# A nanobody against a DUF1801 helical surface

An exposed aspartate marks one end of this site on a DUF1801 domain-containing protein from Flavobacteriaceae, and the starting nanobody gathers its CDR2 loop around it. Beside it runs a helix with exposed hydrophobic side chains. All structures and binding effects here come from computer modelling, and none has been measured.

Target sequence: MKTIDGYIDEASEVTIPIISHLRVLIHKASPEITENIKWNSPSFELDGKIICSIMAFKKHVNFMFSHGKQFRDNPNLLVNIGEKFNMKGIKQITKISDLPDDKILIKYIQEAVRFSKGY

Starting nanobody: EVQLVESGGGVVQPGGSLRLSCAASGSMEPISFDAWYRQAPGKQRELVALITRSGRANSADSVKGRFTISRVNAKDTVYLQMNSLRPEDTALYYCYMNTYGKSIFPIYWGQGTLVTVSS

In silico complex, binder last:
Amino acid sequence: MKTIDGYIDEASEVTIPIISHLRVLIHKASPEITENIKWNSPSFELDGKIICSIMAFKKHVNFMFSHGKQFRDNPNLLVNIGEKFNMKGIKQITKISDLPDDKILIKYIQEAVRFSKGY
Amino acid sequence: EVQLVESGGGVVQPGGSLRLSCAASGSMEPISFDAWYRQAPGKQRELVALITRSGRANSADSVKGRFTISRVNAKDTVYLQMNSLRPEDTALYYCYMNTYGKSIFPIYWGQGTLVTVSS
């Protein structure tokens, strides 16, 4: 498959709403982000650099940031987040409520974009 | 500017059938997937069925074999055929259309249509 739309078409009913929710929030966080498929997974990029990616499995989704620098330089960004969160992203997402509130998630993506531009 | 209008809800005996419909008015972004959700009193909104852009349909385990989602693209209309209805299917049913675009959150919810399964 060559597009995120094609990826969604082949994903499970459990993961389709999660993939679509993340896709919307990523573009809201940075309208200049472009879509790609790398390593058979959605890749969200800015200026040739991967910002974040989505990996969907049969029953869960992992949402990963490319470098985690925003968390290393700002470790308090992970405070008050569940055990599924770490400096690389959010793993084992089985439902929308496993994600932080949209506003918080958008902020994480915006920080990843900001750090990407600082390279 | 886009509104989703559900219809087809009502009161039905256990074992009966209903067909819900949802029509979009106005111009919409390209579809990523369409879905039906439901919410019973005191419970969280839950996915009932979804249909992908290419037409692959799936139903939640709780209604699998009884509920079928379908879509008529020419009419921007999605349907939910509900068979073998049970009292636990009583809920407010919401149409959901997920689209993709560069604007913020191009998702649409209907206002809901009530289904009551009672003697």

Numbering is sequential along each chain and follows no antibody scheme. The aspartate is target Asp9, and the neighbouring helix carries Ile16, Pro17, Ser20, Arg23, Val24 and His27. Every replacement is made in the nanobody, and each variant is compared with the baseline, the best design up to that point.

## CDR1 against the helix

Phe33→Leu changes a CDR1 ring that rests against target Ile16 and Ser20. The modelled interaction gets much stronger, and this variant becomes the baseline. Leu33 touches target Pro17 and Ser20, while framework Leu47 reaches Pro17 and CDR2 Thr52 reaches Ile16. The smaller side chain probably lets its neighbours settle onto the helix, even though some backbone hydrogen bonds to target Asp9 are lost.

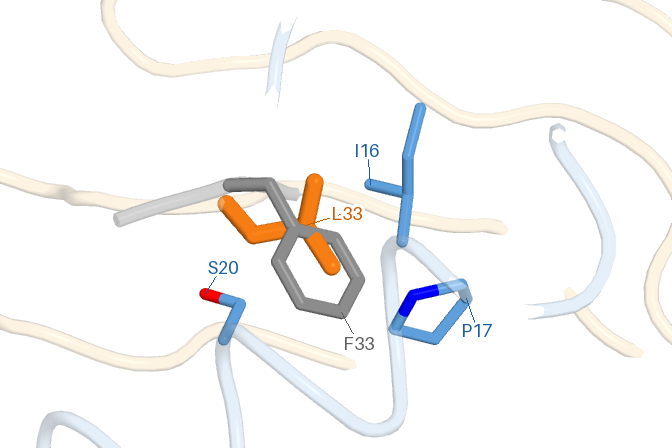
Phe33→Leu near target Ile16, Pro17 and Ser20, with the old side chain gray, the new one orange and target residues blue. Here and below, any dashes link polar atoms that lie close in one sampled model; the text follows the consensus of the predictions, so the two can differ.

## CDR2 and CDR3 on either side

Arg53→Asn removes a CDR2 charge that now lies near the like-charged target Arg23. It comes with Tyr96→Gln in CDR3, where the tyrosine hydrogen-bonds to target His21 and touches target Ile96. The pair is expected to reduce affinity greatly, and no reliable pose emerges. Losing the ring may outweigh any relief of repulsion, but the effects cannot be separated.

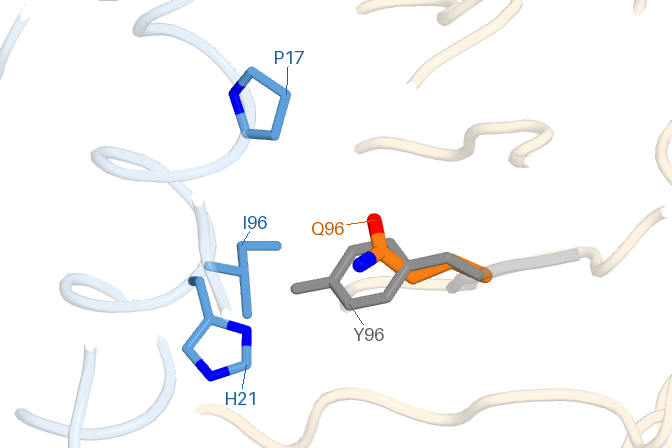
Tyr96→Gln overlaid on the baseline pose, near target Pro17, His21 and Ile96.

Lys102→Tyr and Phe105→Gly both alter CDR3. The lysine has no lasting partner, whereas the phenylalanine lies against target Asp102, Lys103 and Ile106. This is a far poorer predicted binder, with no dependable placement. Glycine removes a broad packing surface and loosens the loop, a plausible but unisolated cause.

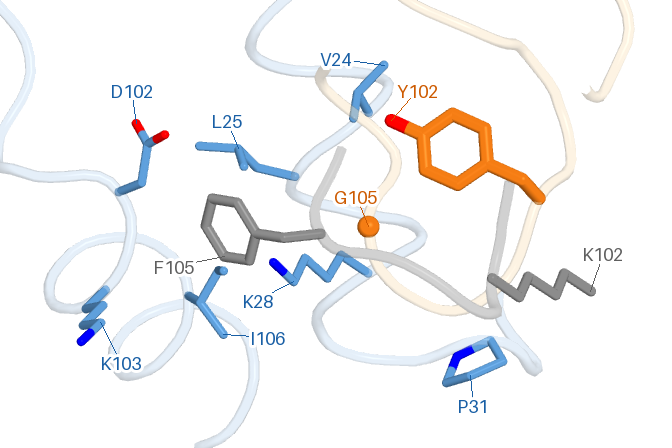
Phe105→Gly and Lys102→Tyr, with target residues including Asp102, Lys103 and Ile106.

Asn98→Lys, paired with Lys102→Trp, replaces a CDR3 amide that hydrogen-bonds to target Ser20 and touches Val24. The combination is predicted to be very harmful, and the model cannot settle on a complex. A long, charged lysine may fit badly against the helix, although the tryptophan could also contribute.

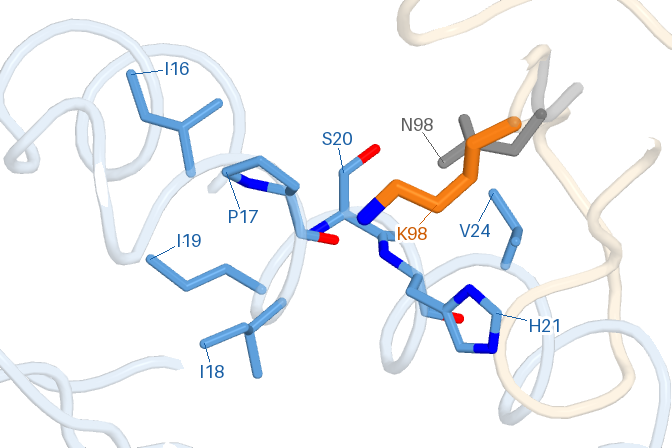
Asn98→Lys overlaid on the baseline pose, near target Ser20, His21 and Val24.

Leu50→Trp and Ser54→Arg enlarge CDR2 residues. The leucine sits against target Glu13, Ile16 and Pro17, and the serine hydrogen-bonds to target Asp9. The modelled interaction gets much weaker, leaving the pose uncertain. Either large side chain could crowd a close fit.

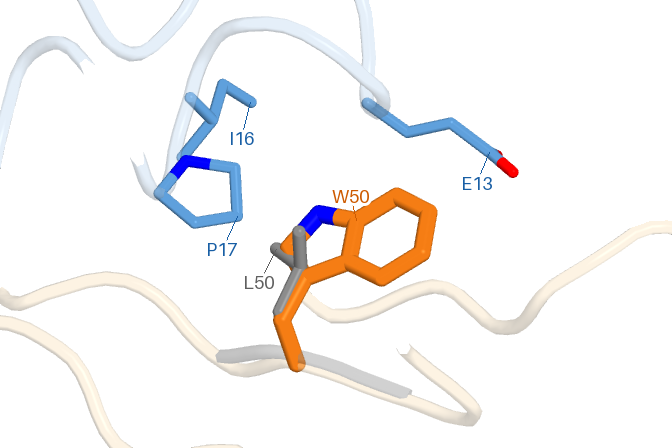
Leu50→Trp overlaid on the baseline pose, near target Glu13, Ile16 and Pro17.

## CDR1 and its neighbouring loops

Ser32→His changes a CDR1 residue hydrogen-bonded to target Ser20, while Ile107→Asp changes a CDR3 residue nestled against target His21, Val24 and Leu25. Together they are expected to reduce affinity sharply. The nanobody shifts: His32 bonds to target Asp5, Asp107 only grazes target Lys28, and Leu33 and Leu47 leave target Pro17. A charge in place of hydrophobic packing may unseat this pose.

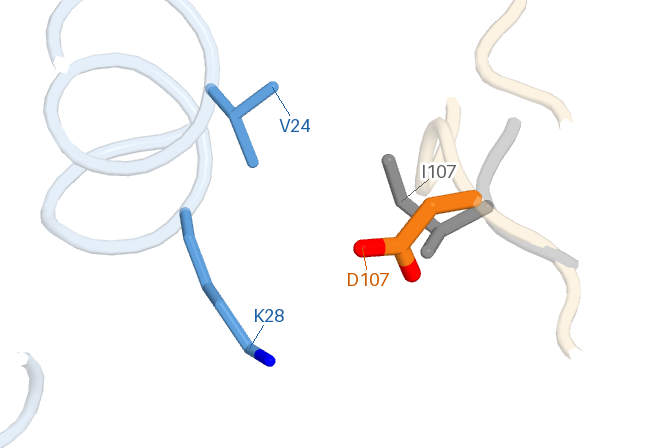
Ile107→Asp near target Val24 and Lys28, with the old binder overlaid on the new pose.

Pro30→Ile alters a CDR1 residue with no persistent target contact. It is predicted to be very harmful, and no trustworthy pose results. Contacts do not explain this; proline may help hold the loop in shape.

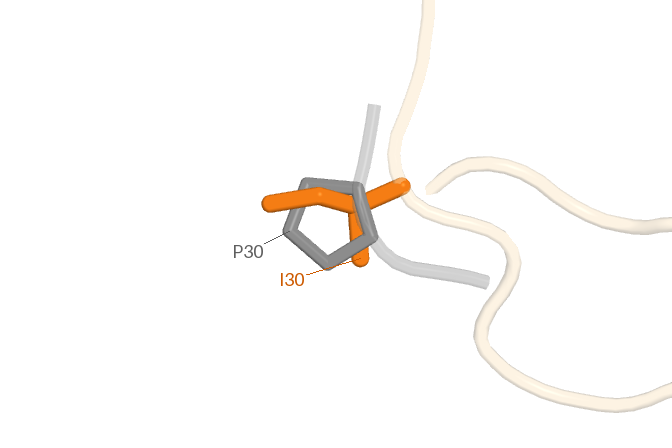
Pro30→Ile overlaid on the baseline pose, with no target residue close enough to draw.

Ser32→His now appears alone, again replacing the partner of target Ser20. It is predicted to be harmless, with no clear gain, so the baseline stays. His32 trades the hydrogen bond for contact with target Val24. The earlier loss therefore probably came from Asp107 or from the combination.

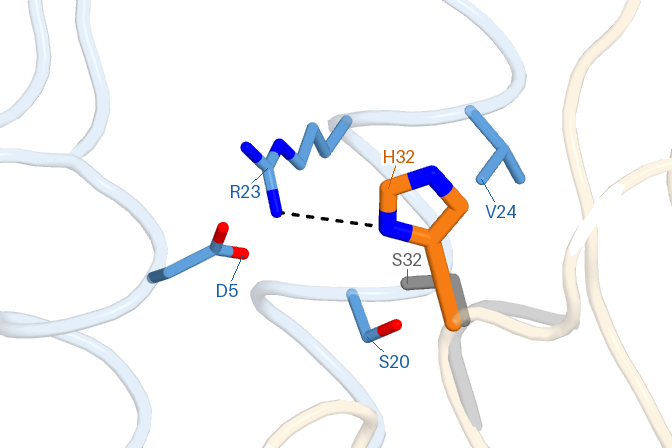
Ser32→His among target Asp5, Ser20, Arg23 and Val24.

Ser32→Tyr and Ser54→Asp replace the serines bonded to target Ser20 and Asp9, respectively. The variant is a much poorer predicted binder and lacks a convincing pose. Asp54 would put negative charge beside target Asp9, and tyrosine may be too large where histidine fits.

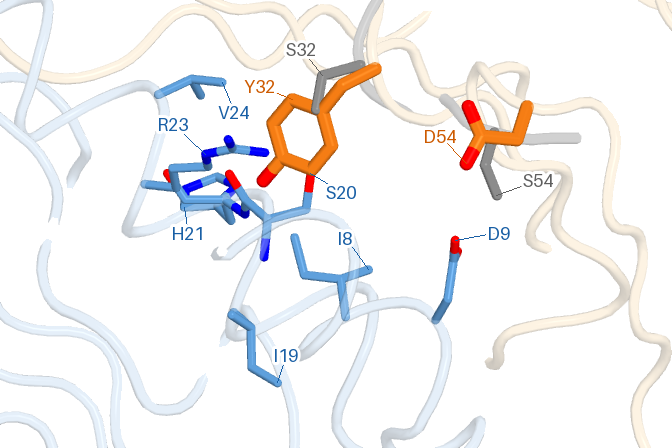
Ser32→Tyr and Ser54→Asp overlaid on the baseline pose, with target residues including Asp9 and Ser20.

Leu33→Val shortens the side chain touching target Pro17 and Ser20, and Lys102→Phe changes the unengaged CDR3 lysine. The modelled interaction weakens greatly, and the placement becomes unreliable. Valine may fall short where leucine fits, but every variant with an aromatic residue at nanobody position 102 has also fared badly.

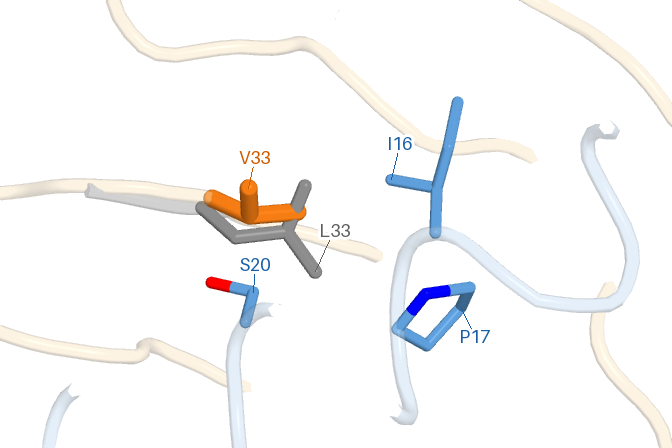
Leu33→Val overlaid on the baseline pose, near target Ile16, Pro17 and Ser20.

## The CDR2 face and the adjoining CDR3

Leu50→Asn makes the residue covering target Glu13, Ile16 and Pro17 polar. This is expected to reduce affinity greatly, and no well-defined complex forms. As a lone replacement, it suggests that this patch needs hydrophobic cover, which an amide supplies poorly.

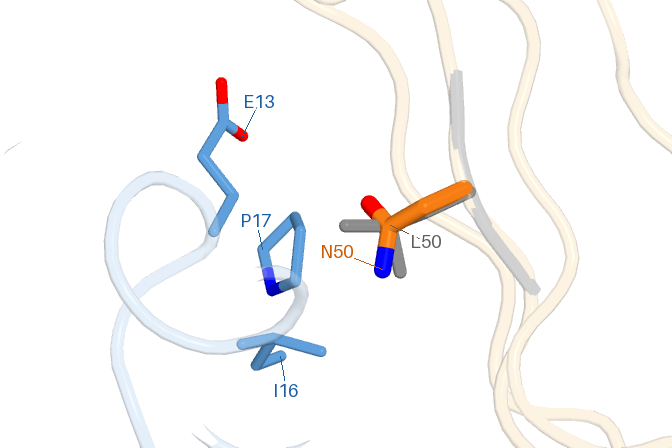
Leu50→Asn overlaid on the baseline pose, near target Glu13, Ile16 and Pro17.

Arg53→Gln removes the charge near target Arg23, and Lys102→Pro replaces the partnerless lysine. The pair is predicted to be very harmful. Gln53 only brushes target Asp5, Gly6 and Asp9, and Pro102 finds no partner. Arginine may suit this acidic corner despite the nearby positive charge, or proline may distort CDR3.

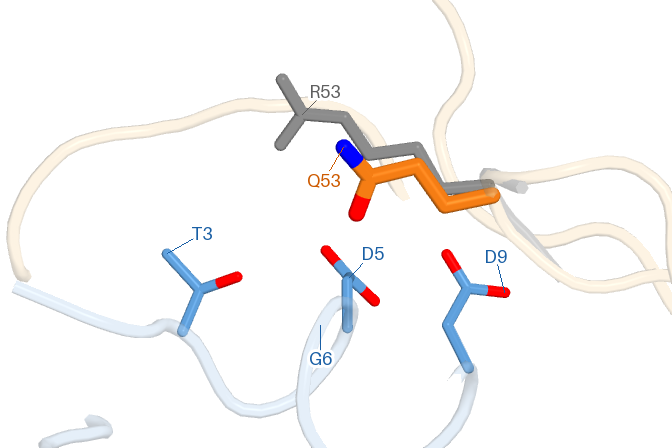
Arg53→Gln near target Asp5, Gly6 and Asp9, with the old binder overlaid on the new pose.

Asn98→Tyr and Ile107→Asn change CDR3 residues that both touch target Val24; the asparagine also bonds to target Ser20, and the isoleucine meets His21 and Leu25. The modelled interaction gets far weaker. The nanobody adopts a different pose, with Tyr98 against target Arg23 and Asn107 skimming His27. Added bulk and lost hydrophobic contact may both disturb the fit.

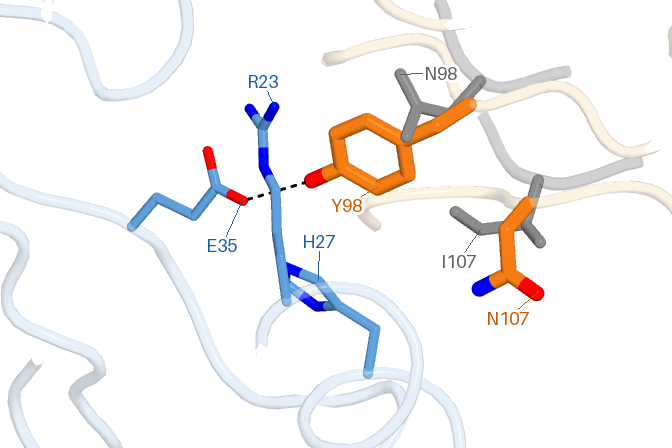
Asn98→Tyr and Ile107→Asn near target Arg23, His27 and Glu35, with the old binder overlaid on the new pose.

Ser54→Gly removes a hydroxyl bonded to target Asp9, and Asn58→Val replaces an amide in faint contact with target Glu13. The pair is expected to enhance affinity and becomes the baseline. Gly54 bonds to Asp9 through its backbone, and Val58 lies against Glu13 and Ile16. A closer turn and added hydrophobic cover could both help.

The pose shifts as well. Nanobody Ser32 and Arg53 now meet target Asp5 and Thr52 reaches target Ile8, while Leu33 leaves target Pro17 and Ser20.

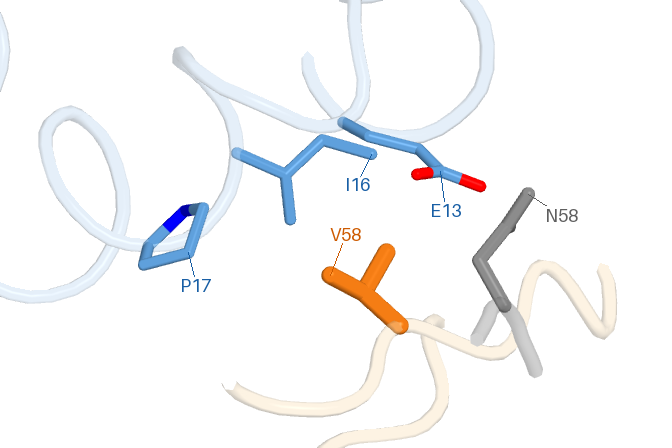
Asn58→Val beside target Glu13, Ile16 and Pro17.

Leu50→Phe enlarges the residue on target Ile16 and Pro17, alongside Ser103→Gln at a CDR3 position that grazes target Pro31 and Thr34. This is a far poorer predicted binder. Phe50 keeps the leucine's partners and Gln103 has none, but the pose moves. Gly54 loses its bond to target Asp9, and Tyr100 loses one to the backbone of target Glu35. The ring may wedge the surfaces apart.

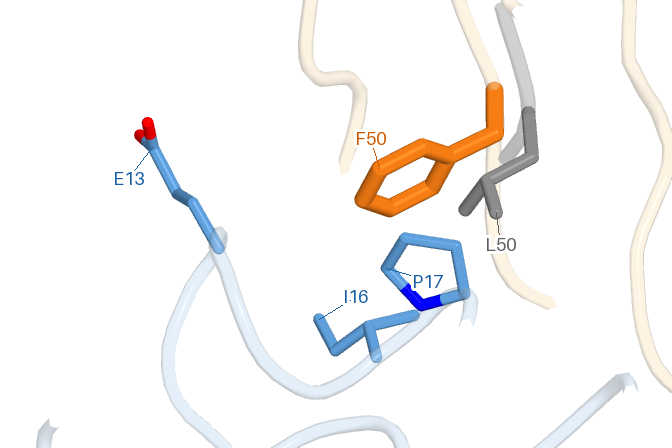
Leu50→Phe beside target Glu13, Ile16 and Pro17.

## CDR3 at the far end, and the CDR2 rim

Tyr100→Pro replaces a CDR3 ring that leans on target Glu35 and hydrogen-bonds to its backbone. The replacement is expected to reduce affinity. Pro100 makes only a glancing contact with target Arg23, presumably lacking the tyrosine's reach and hydroxyl.

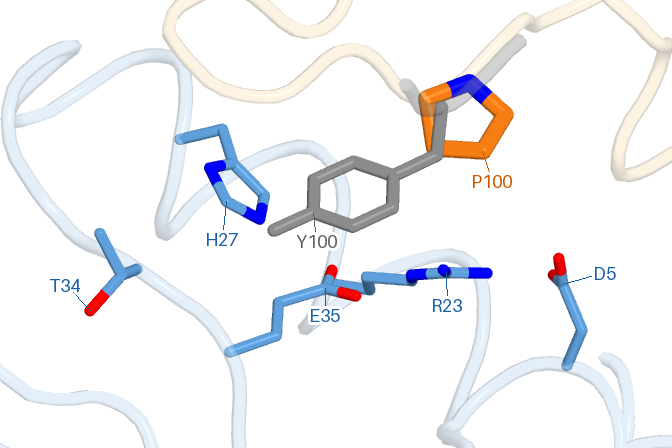
Tyr100→Pro among target residues including Arg23, His27 and Glu35.

Arg56→Lys changes a CDR2 residue that touches target Asp9 and bonds to the backbones of Asp9 and Ala11, while Tyr100→Thr again removes the ring on target Glu35. The modelled interaction gets weaker. Lys56 keeps the Ala11 bond and touches Ile16, and Thr100 bonds to target Asp5 instead. Lysine preserves the charge but probably cannot bridge backbone carbonyls as arginine does; the missing tyrosine may matter as much.

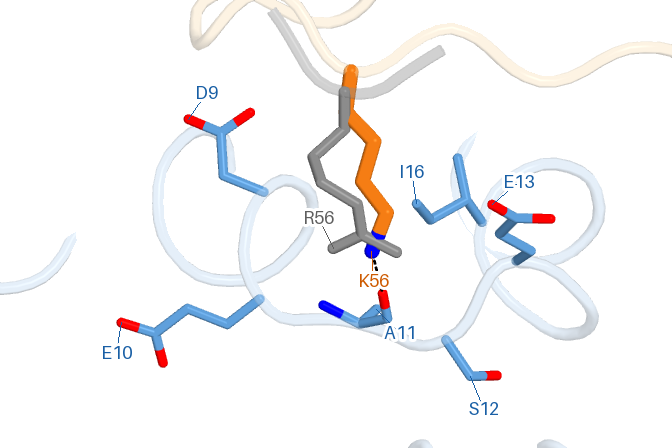
Arg56→Lys among target residues including Asp9, Ala11 and Ile16.

Pro106→Asp and Ile107→Asp add negative charge to CDR3. The proline has no regular partner, and in this pose the isoleucine only brushes target Val24. The pair is predicted to be helpful and becomes the baseline. Neither aspartate gains a contact, but Tyr100 now also rests on target His27. Altered loop shape or distant attraction to target Lys28 might contribute, though the contacts leave the cause open. Asp107 is probably tolerated now because the isoleucine has little packing left to lose.

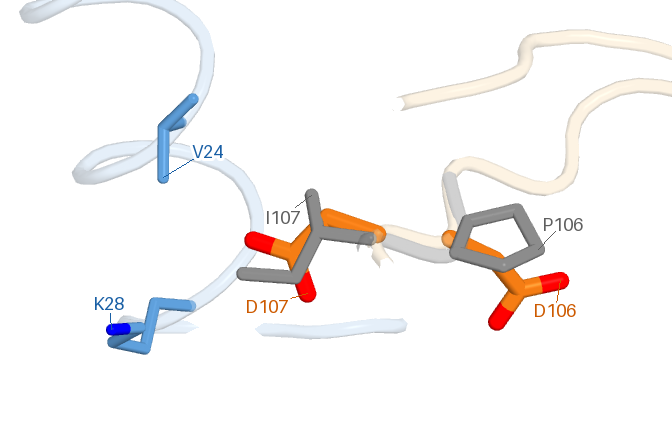
Pro106→Asp and Ile107→Asp, with target Val24 and Lys28.

Leu50→Phe returns with Arg56→Pro. The leucine covers target Ile16 and Pro17, and the arginine bonds to the target's Asp9 and Ala11 backbones and touches Asp9 and Ile16. The variant is expected to reduce affinity greatly. Phe50 retains its partners, but Pro56 has no lasting contact and Val58 loses target Ile16. Proline cannot supply those hydrogen bonds, and the ring may add crowding.

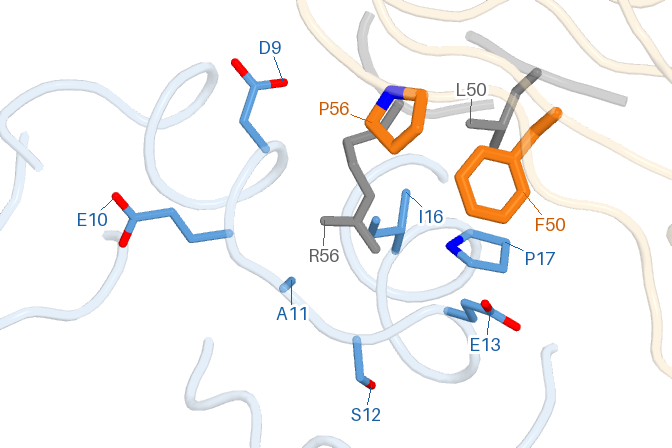
Arg56→Pro and Leu50→Phe, with target residues including Asp9, Ala11, Ile16 and Pro17.

## The assembled interface

The best design carries Phe33→Leu, Ser54→Gly, Asn58→Val, Pro106→Asp and Ile107→Asp. It is a far better predicted binder than the start, and its interface is modelled with confidence.

Final nanobody: EVQLVESGGGVVQPGGSLRLSCAASGSMEPISLDAWYRQAPGKQRELVALITRGGRAVSADSVKGRFTISRVNAKDTVYLQMNSLRPEDTALYYCYMNTYGKSIFDDYWGQGTLVTVSS

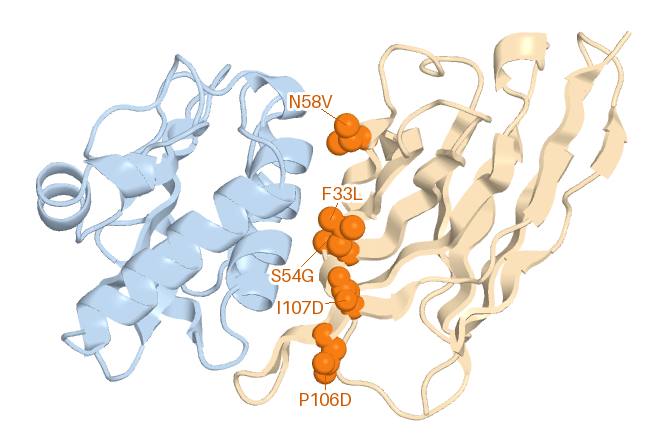
The final complex, with the target pale blue, the nanobody pale orange and side chains that differ from the start as orange spheres.

The predictions favor medium-sized aliphatic side chains over target Ile16 and Pro17, supplied by nanobody Leu47, Leu50 and Val58. Around target Asp9 they favor a compact hydrogen-bonding turn, with Thr52 and Gly54, and Arg56 reaching the target backbone. Nanobody Ser32 and Arg53 meet target Asp5, and framework Lys64 forms a salt bridge with target Glu13.

At the other end, the predictions favor aromatic rings: nanobody Tyr100 on target His27 and Glu35, and Phe105 along target Arg23, Val24 and His27. They also favor leucine over phenylalanine at nanobody position 33, and keeping Pro30. They disfavor a polar residue at position 50 and the loss of Tyr100 and, on evidence from paired replacements only, bulky rings at 50 or charged residues at 54. Acidic residues at nanobody positions 106 and 107 are favored together in the final pose, where they displace no close hydrophobic packing.